User: The target is bacterial small ribosomal subunit protein bS20: MPNTKSALRALRKSERRRLRNQAHRSRMRTFIKRACAALEAAAKGNLSVDEAQRAVYVACRIIDKTASKGVIKKNTAARYKSRLMQKLNALIHQKAVVEAA

The starting nanobody, numbered sequentially along its chain, is: QWQLVESGGGLVQAGGSLRLSCTASGFTFRFDWMGWYRQTAGNEREWVAWISSSGLAGYADSVKGRFTISRDNAKNTVYLQMNSLKPEDTAVYYCAADRIDRESFDITEYWGQGTPVTVSS

Predicted complex (target, then binder):
């Protein structure tokens, strides 16, 4: 009986955590997609660099919050942020070169 | 008090069109993003489309080419034009809006009550 109650309690805890983690990942993915769309639009001149930068910073904040909740690993969070920041820096560099020309 | 009120839902035959509207009232600010989600019984809400205050739009793959999102910032209203509707589009459609703090980047989300859409075959 003690092993059965302990096993059931562990199963319920694991299930609640899994559902919560799925929701956090889904929200994180939404903001990553928004940031990528903003970067693409800004590269085409259809959105300001400032708006794309804000979208990237919002996504990075959500990635960090998701990692702090243990939903994704720190290495995964660093990789996601690094990819977004590389795109942003390339956009900023592209814009600076055009303005100087 | 604030409200997000959806309208325009209803029953339509496959291949038909509907236009959803969502008007925000009681807010003293403009939302950074507005959008639409949908939900069928027993499932999580599914993202459909979003649009920023500057007009940047994004769509789920399942609705690209058929749905068009737009917004009127002066009226605090977002629209979803749904064309070439399929039975699979049957769901409760929810208006969503968010505001992003410019200093902290904290996000506050607001949700409407939903408007049902039924597409008959």

Model: All structures and binding effects here are predictions; none are measured.

User: Do the binder swaps Ser104→Phe and Ile107→Met raise, lower or preserve predicted binding?

Model: They lower it sharply. In the parent, Ile107 rests against target Phe31, Val58 and Ile62, while Ser104 grazes target Arg61. The variant cannot be placed reliably. Longer methionine may fit that hydrophobic patch poorly, though either swap could be responsible.

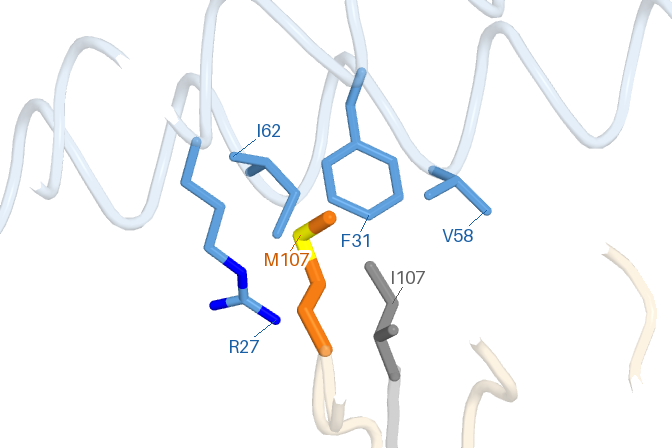
Ile107→Met is overlaid on the parent's pose near target Phe31, Val58 and Ile62, with the old side chain gray, the new one orange and target residues blue. These views use one predicted model apiece and draw its polar contacts as dashes; the text follows the consensus of the predictions, so the two can differ.

User: True or false: the Trp33→Ser, Ser52→Arg, Ser54→His variant is predicted to bind less tightly than the parent.

Model: True, far less tightly, with no dependable binding mode. The parent's Trp33 lies against target Arg34, and its Ser54 hydrogen-bonds to target Glu51, which Ser52 brushes. Aromatic rings pair well with arginine, so losing tryptophan is one plausible cause.

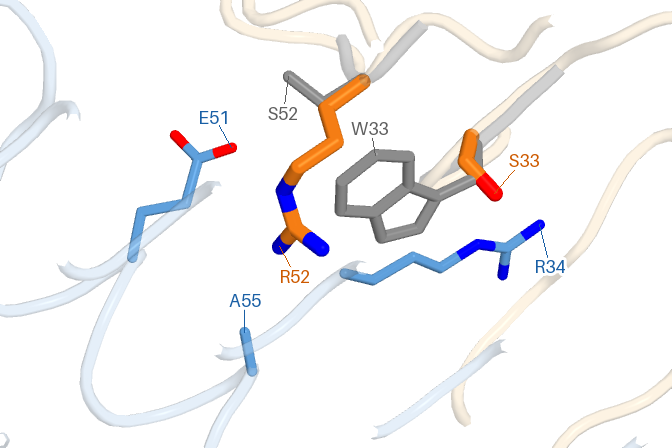
Ser52→Arg and Trp33→Ser are overlaid on the parent's pose near target Arg34 and Glu51.

User: Does the Ser54→Gly, Leu56→Ser, Ile107→Thr variant retain less predicted affinity than the parent?

Model: Yes, much less, and its placement is uncertain. Glycine removes the hydroxyl that bonds to target Glu51. Leu56, against target Ala37 and Ala38, and Ile107 both turn polar, which probably suits their nonpolar surroundings poorly.

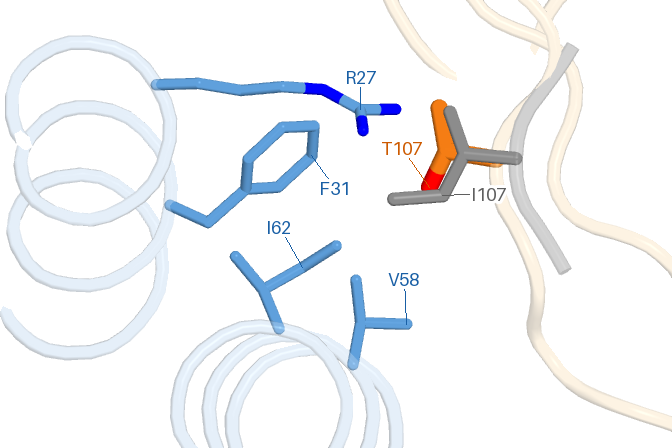
Ile107→Thr is overlaid on the parent's pose near target Phe31, Val58 and Ile62.

User: Real talk, are Ser52→Leu and Leu56→Arg bad news for binding?

Model: Yes, predicted binding suffers badly, and no clear pose emerges. Leucine puts a greasy group near target Glu51, while arginine brings bulk and charge to target Ala37 and Ala38. Either could be a mismatch.

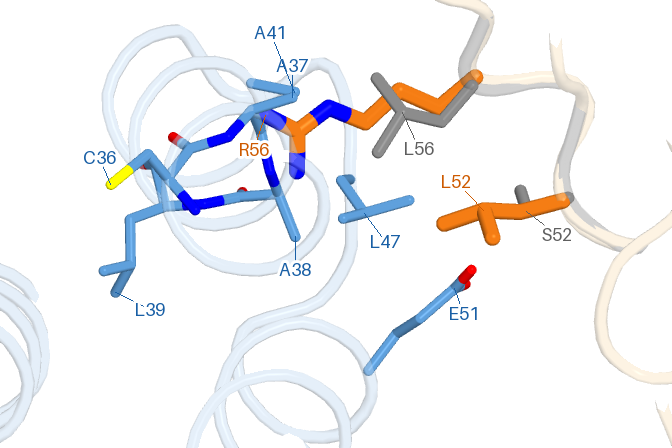
Leu56→Arg and Ser52→Leu are overlaid on the parent's pose near target Ala37, Ala38 and Glu51.

User: Do Ser52→Gly, Asp106→Ser and Ile107→Val raise, lower or preserve modelled binding?

Model: They raise it, and this variant becomes the parent. Position 106 gives up salt bridges to target Arg61 and Lys65, and Val107 keeps only target Phe31 of isoleucine's partners. Gly52 and Ser54 lose their light touch and hydrogen bond, respectively, to target Glu51. Binder Phe105 does gain target Arg54, but the contacts don't explain the improvement.

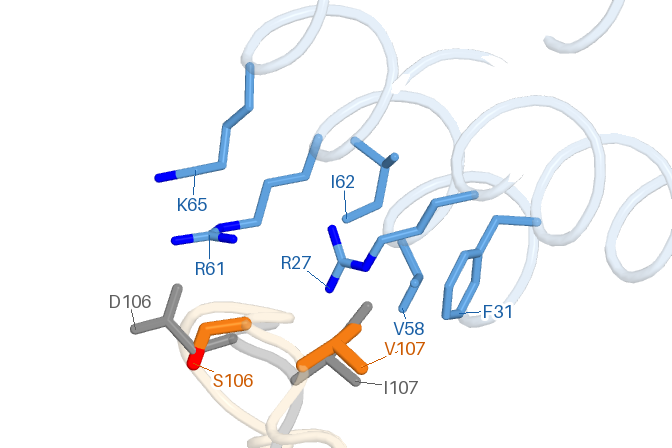
Ile107→Val and Asp106→Ser appear with target Phe31, Val58, Arg61 and Lys65.

User: True or false: the Gly58→Ile, Phe105→Tyr variant is expected to bind less tightly than the parent.

Model: False; it is predicted to bind more tightly, and both swaps carry forward. Ile58 reaches target Arg34, where glycine makes no lasting contact. Tyr105 keeps phenylalanine's packing against target Arg54, Tyr57 and Val58. The added nonpolar surface at binder position 58 may help, though the swaps come together.

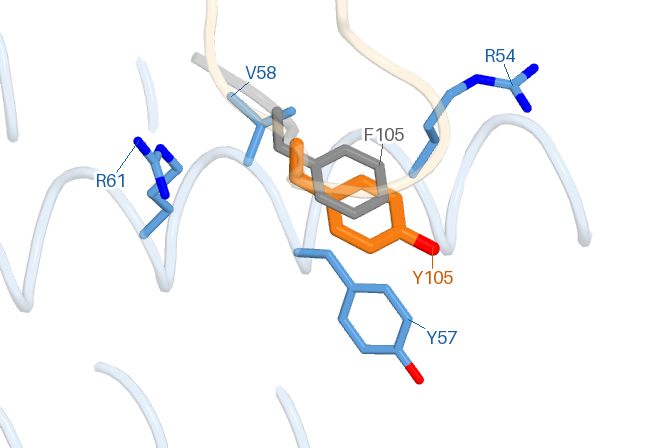
Phe105→Tyr appears with target Arg54, Tyr57, Val58 and Arg61.

User: Does the Ile58→Gln, Tyr105→Gln, Ser106→Phe variant retain less computed affinity?

Model: Yes, far less. Gln58 trades target Arg34 for Ala37 and a hydrogen bond to the target's Lys33 backbone. Phe106 leans on target Arg61, but Gln105 holds only target Val58. The new contacts apparently cannot replace the lost ring and isoleucine packing.

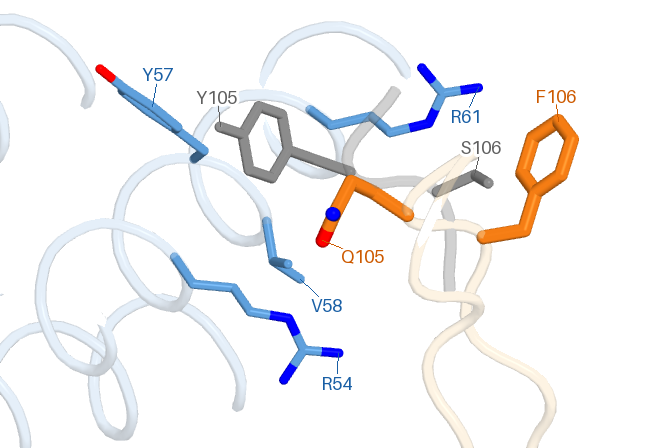
Tyr105→Gln and Ser106→Phe appear with target Arg54, Tyr57, Val58 and Arg61.

User: Are Trp33→Asp, Tyr105→Phe and Glu109→Asp bad news for binding?

Model: Yes, predicted binding falls steeply, leaving no trustworthy pose. Phe105 serves in earlier parents, so suspicion falls on the others. Asp33 removes the ring against target Arg34, and the shorter Asp109 may struggle to keep glutamate's salt bridge to target Arg27.

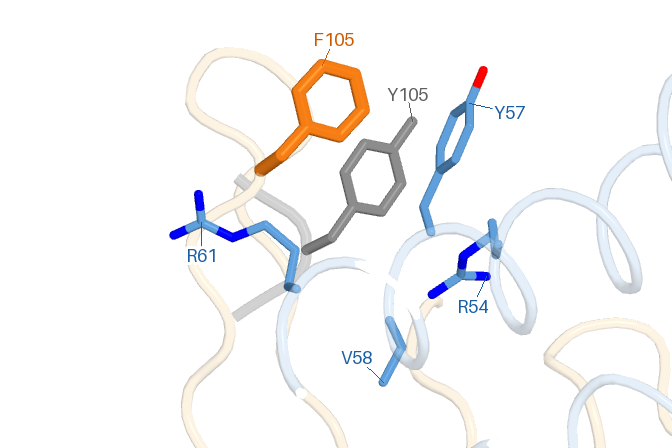
Tyr105→Phe appears with target Arg54, Tyr57 and Val58.

User: Do Gly52→Ser and Asp98→Phe raise, lower or preserve predicted binding?

Model: They lower it greatly, and the variant has no settled placement. Ser52 restores a starting residue, while Phe98 removes a salt bridge to target Arg34, perhaps with nothing to compensate in this combination.

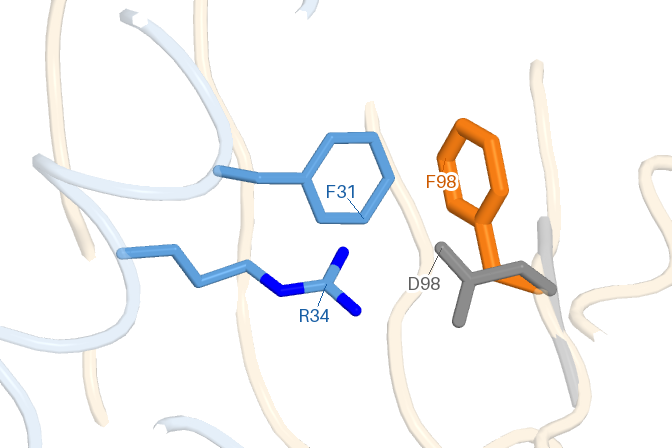
Asp98→Phe is overlaid on the parent's pose near target Phe31 and Arg34.

User: True or false: the Trp50→Asp, Ser54→Arg, Glu109→Gln variant is modelled to bind less tightly.

Model: False; predicted binding is roughly equal, so the parent stays. Asp50 replaces packing against target Thr30 and Arg34 with a salt bridge to Arg34. Binder Arg54 turns glancing contacts with target Leu47 and Glu51 into packing, plus a bridge to Glu51. Gln109 loses the bridge to target Arg27. Gains and losses may cancel.

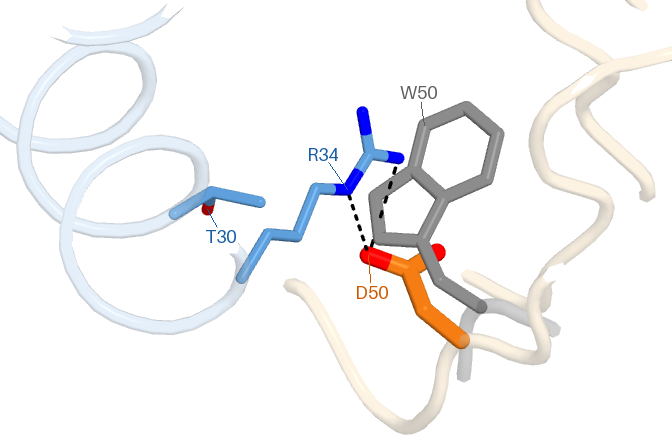
Trp50→Asp appears with target Thr30 and Arg34.

User: Does the Asp98→Phe, Ile100→Phe variant retain less predicted affinity?

Model: Yes, much less, with no reliable docking. The salt bridge to target Arg34 is again removed, and a bulkier ring replaces the isoleucine against target Val58. The loop may not accommodate both rings in this setting.

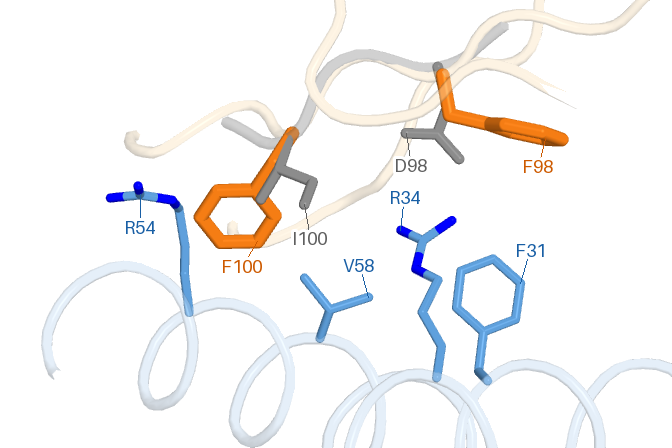
Ile100→Phe and Asp98→Phe are overlaid on the parent's pose near target Phe31, Arg34 and Val58.

User: Real talk, are Ile58→His, Tyr105→Trp and Glu109→Lys bad news?

Model: Yes, computed binding suffers heavily, and the pose is unresolved. Lys109 puts a positive charge where glutamate pairs with target Arg27, which likely repels. His58 may also disturb packing against target Arg34, and Trp105 may crowd tyrosine's site.

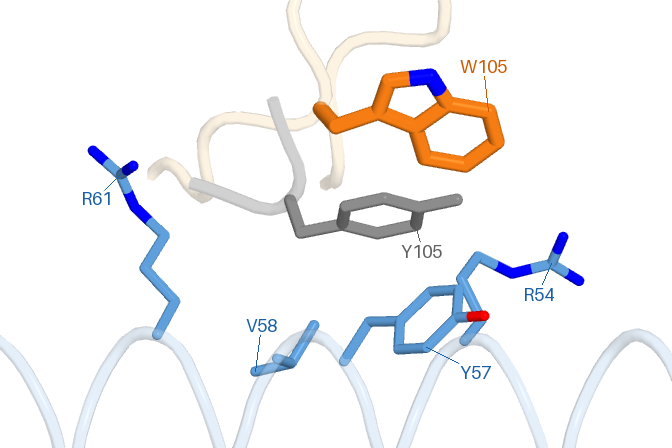
Tyr105→Trp is overlaid on the parent's pose near target Arg54, Tyr57 and Val58.

User: Do Gly52→Ser and Ser106→Asp raise, lower or preserve expected binding?

Model: They roughly preserve it, and the parent stays. Asp106 regains salt bridges to target Arg61 and Lys65, Ser52 brushes target Glu51, and binder Ser54 hydrogen-bonds to it again. These polar contacts may only just repay the cost of shedding water.

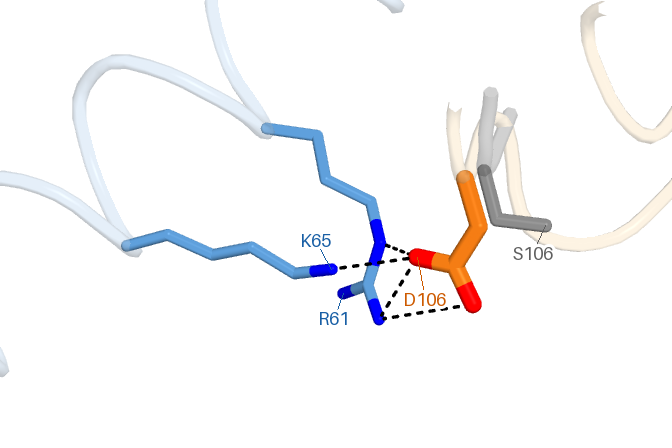
Ser106→Asp appears with target Arg61 and Lys65.

User: True or false: the Ser104→Asp, Tyr105→Arg, Ser106→Asp variant is predicted to bind less tightly.

Model: True, by a wide margin. Asp104, like serine, only skims target Arg61, while Asp106 bridges to target Arg61 and Lys65. Arg105 keeps target Tyr57 but loses target Arg54 and Val58. Replacing a ring with a positive charge amid target arginines is a likely cost.

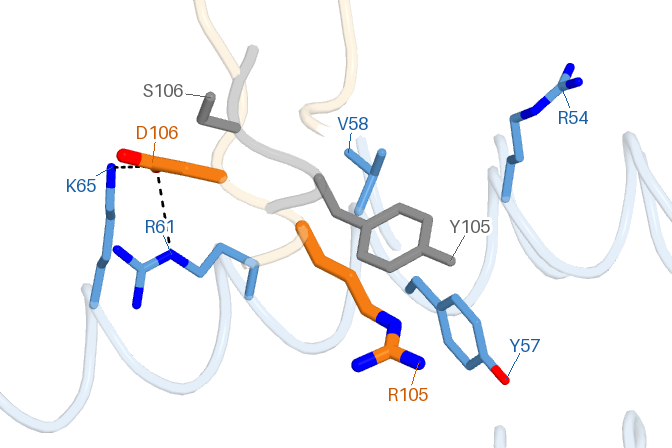
Tyr105→Arg and Ser106→Asp appear with target Arg54, Tyr57, Arg61 and Lys65.

User: Does the Gly52→Ser, Asp98→Phe, Ile100→Phe variant retain less modelled affinity?

Model: No, it holds more and becomes the parent. The pose shifts: Phe98 exchanges the bridge to target Arg34 for packing against target Arg27 and Phe31, and position 100 moves from target Val58 to Tyr57. Ser52 lightly touches target Leu47 and Glu51. Binder Asp32 gains a salt bridge to target Arg54, though it also nears the like-charged Glu51, and Tyr105 leaves target Arg54 and Tyr57.

Phe98 with either Ser52 or Phe100 alone fares far worse on the same parent, so the benefit seems to need the combination. Serine's faint contacts don't explain its part.

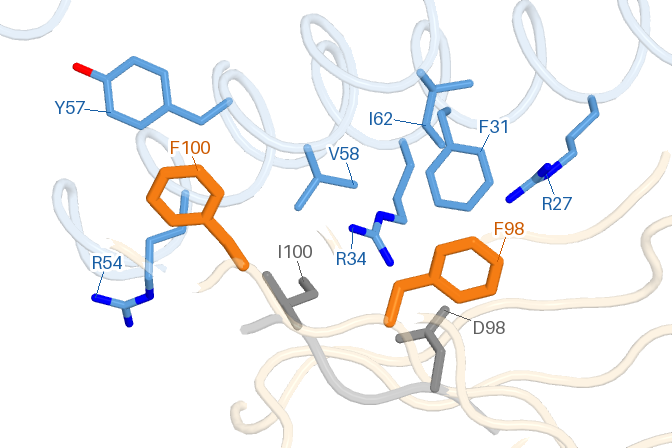
Asp98→Phe and Ile100→Phe appear with target Arg27, Phe31, Arg34 and Tyr57.

User: Are Trp33→Arg and Phe98→Leu bad news for binding?

Model: Yes, predicted binding drops severely, with no convincing pose. Arg33 would set a positive charge beside target Arg34, where tryptophan packs, and Leu98 lacks the flat face that meets target Arg27 and Phe31. Either could account for it.

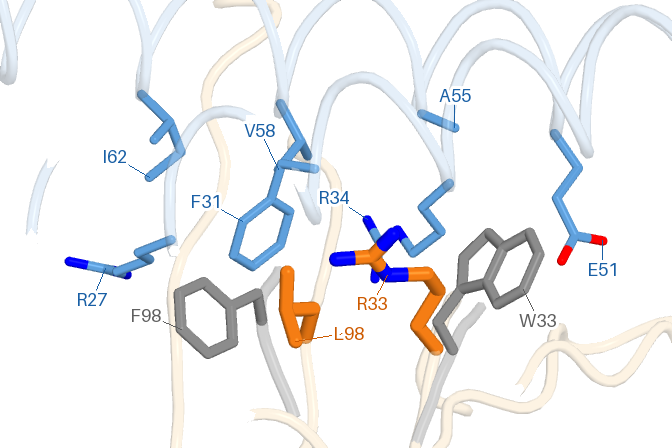
Trp33→Arg and Phe98→Leu are overlaid on the parent's pose near target Arg27, Phe31 and Arg34.

User: Do Ser52→Thr, Ser54→Gly and Phe98→Asp raise, lower or preserve predicted binding?

Model: They lower it greatly, and the pose shifts. Thr52 keeps serine's light contacts, while Gly54 loses a hydrogen bond to the target's Asn46 backbone. Asp98 recovers the bridge to target Arg34 but forfeits packing against target Arg27 and Phe31. The bridge apparently cannot offset those losses.

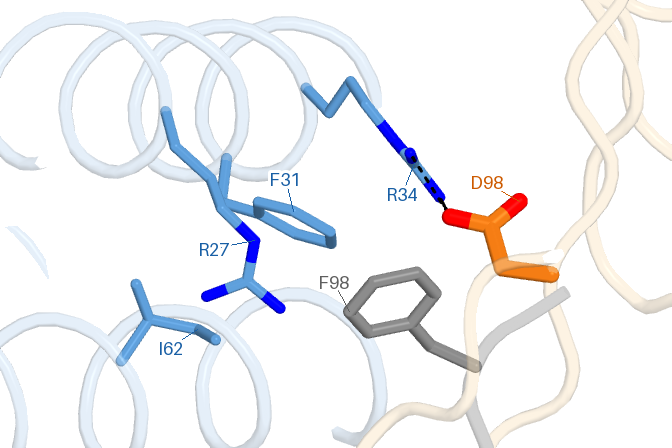
Phe98→Asp appears with target Arg27, Phe31 and Arg34.

User: Which design is best overall?

Model: The one carrying Gly58→Ile, Asp98→Phe, Ile100→Phe, Phe105→Tyr, Asp106→Ser and Ile107→Val. It is predicted to bind far better than the start, with a confidently modelled interface: QWQLVESGGGLVQAGGSLRLSCTASGFTFRFDWMGWYRQTAGNEREWVAWISSSGLAIYADSVKGRFTISRDNAKNTVYLQMNSLKPEDTAVYYCAAFRFDRESYSVTEYWGQGTPVTVSS

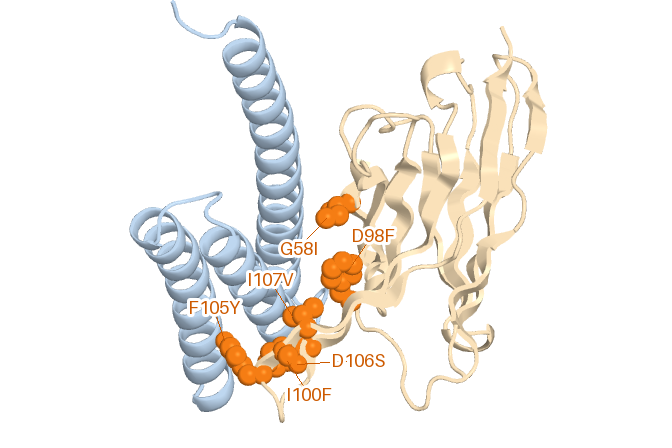
The final complex shows the target in pale blue and the binder in pale orange, with side chains that differ from the start as orange spheres.

User: What does this target want from a binder?

Model: The predictions favor aromatic and nonpolar side chains against its arginine-rich helices. Binder Trp33, Trp50 and Ile58 gather around target Arg34. Phe98 covers target Arg27 and Phe31, and Phe100 meets target Tyr57, a pairing favored with serine rather than glycine at binder position 52. Tyr105 and Val107 lie against target Arg61, with Val107 also reaching target Val58.

Polar support comes from binder acids, Glu109 with target Arg27 and Asp32 with target Arg54, and from binder Ser53 and Ser54 hydrogen-bonding to target Glu51 and the Asn46 backbone. Yet more salt bridges are not automatically better: variants restoring Asp98 or Asp106 bring no predicted gain.

The predictions disfavor variants that remove Trp33, put glutamine, arginine or tryptophan at binder position 105, make 56 or 107 polar, or reverse the charge at 109. Each of those swaps comes with others, so the individual cautions remain inferences.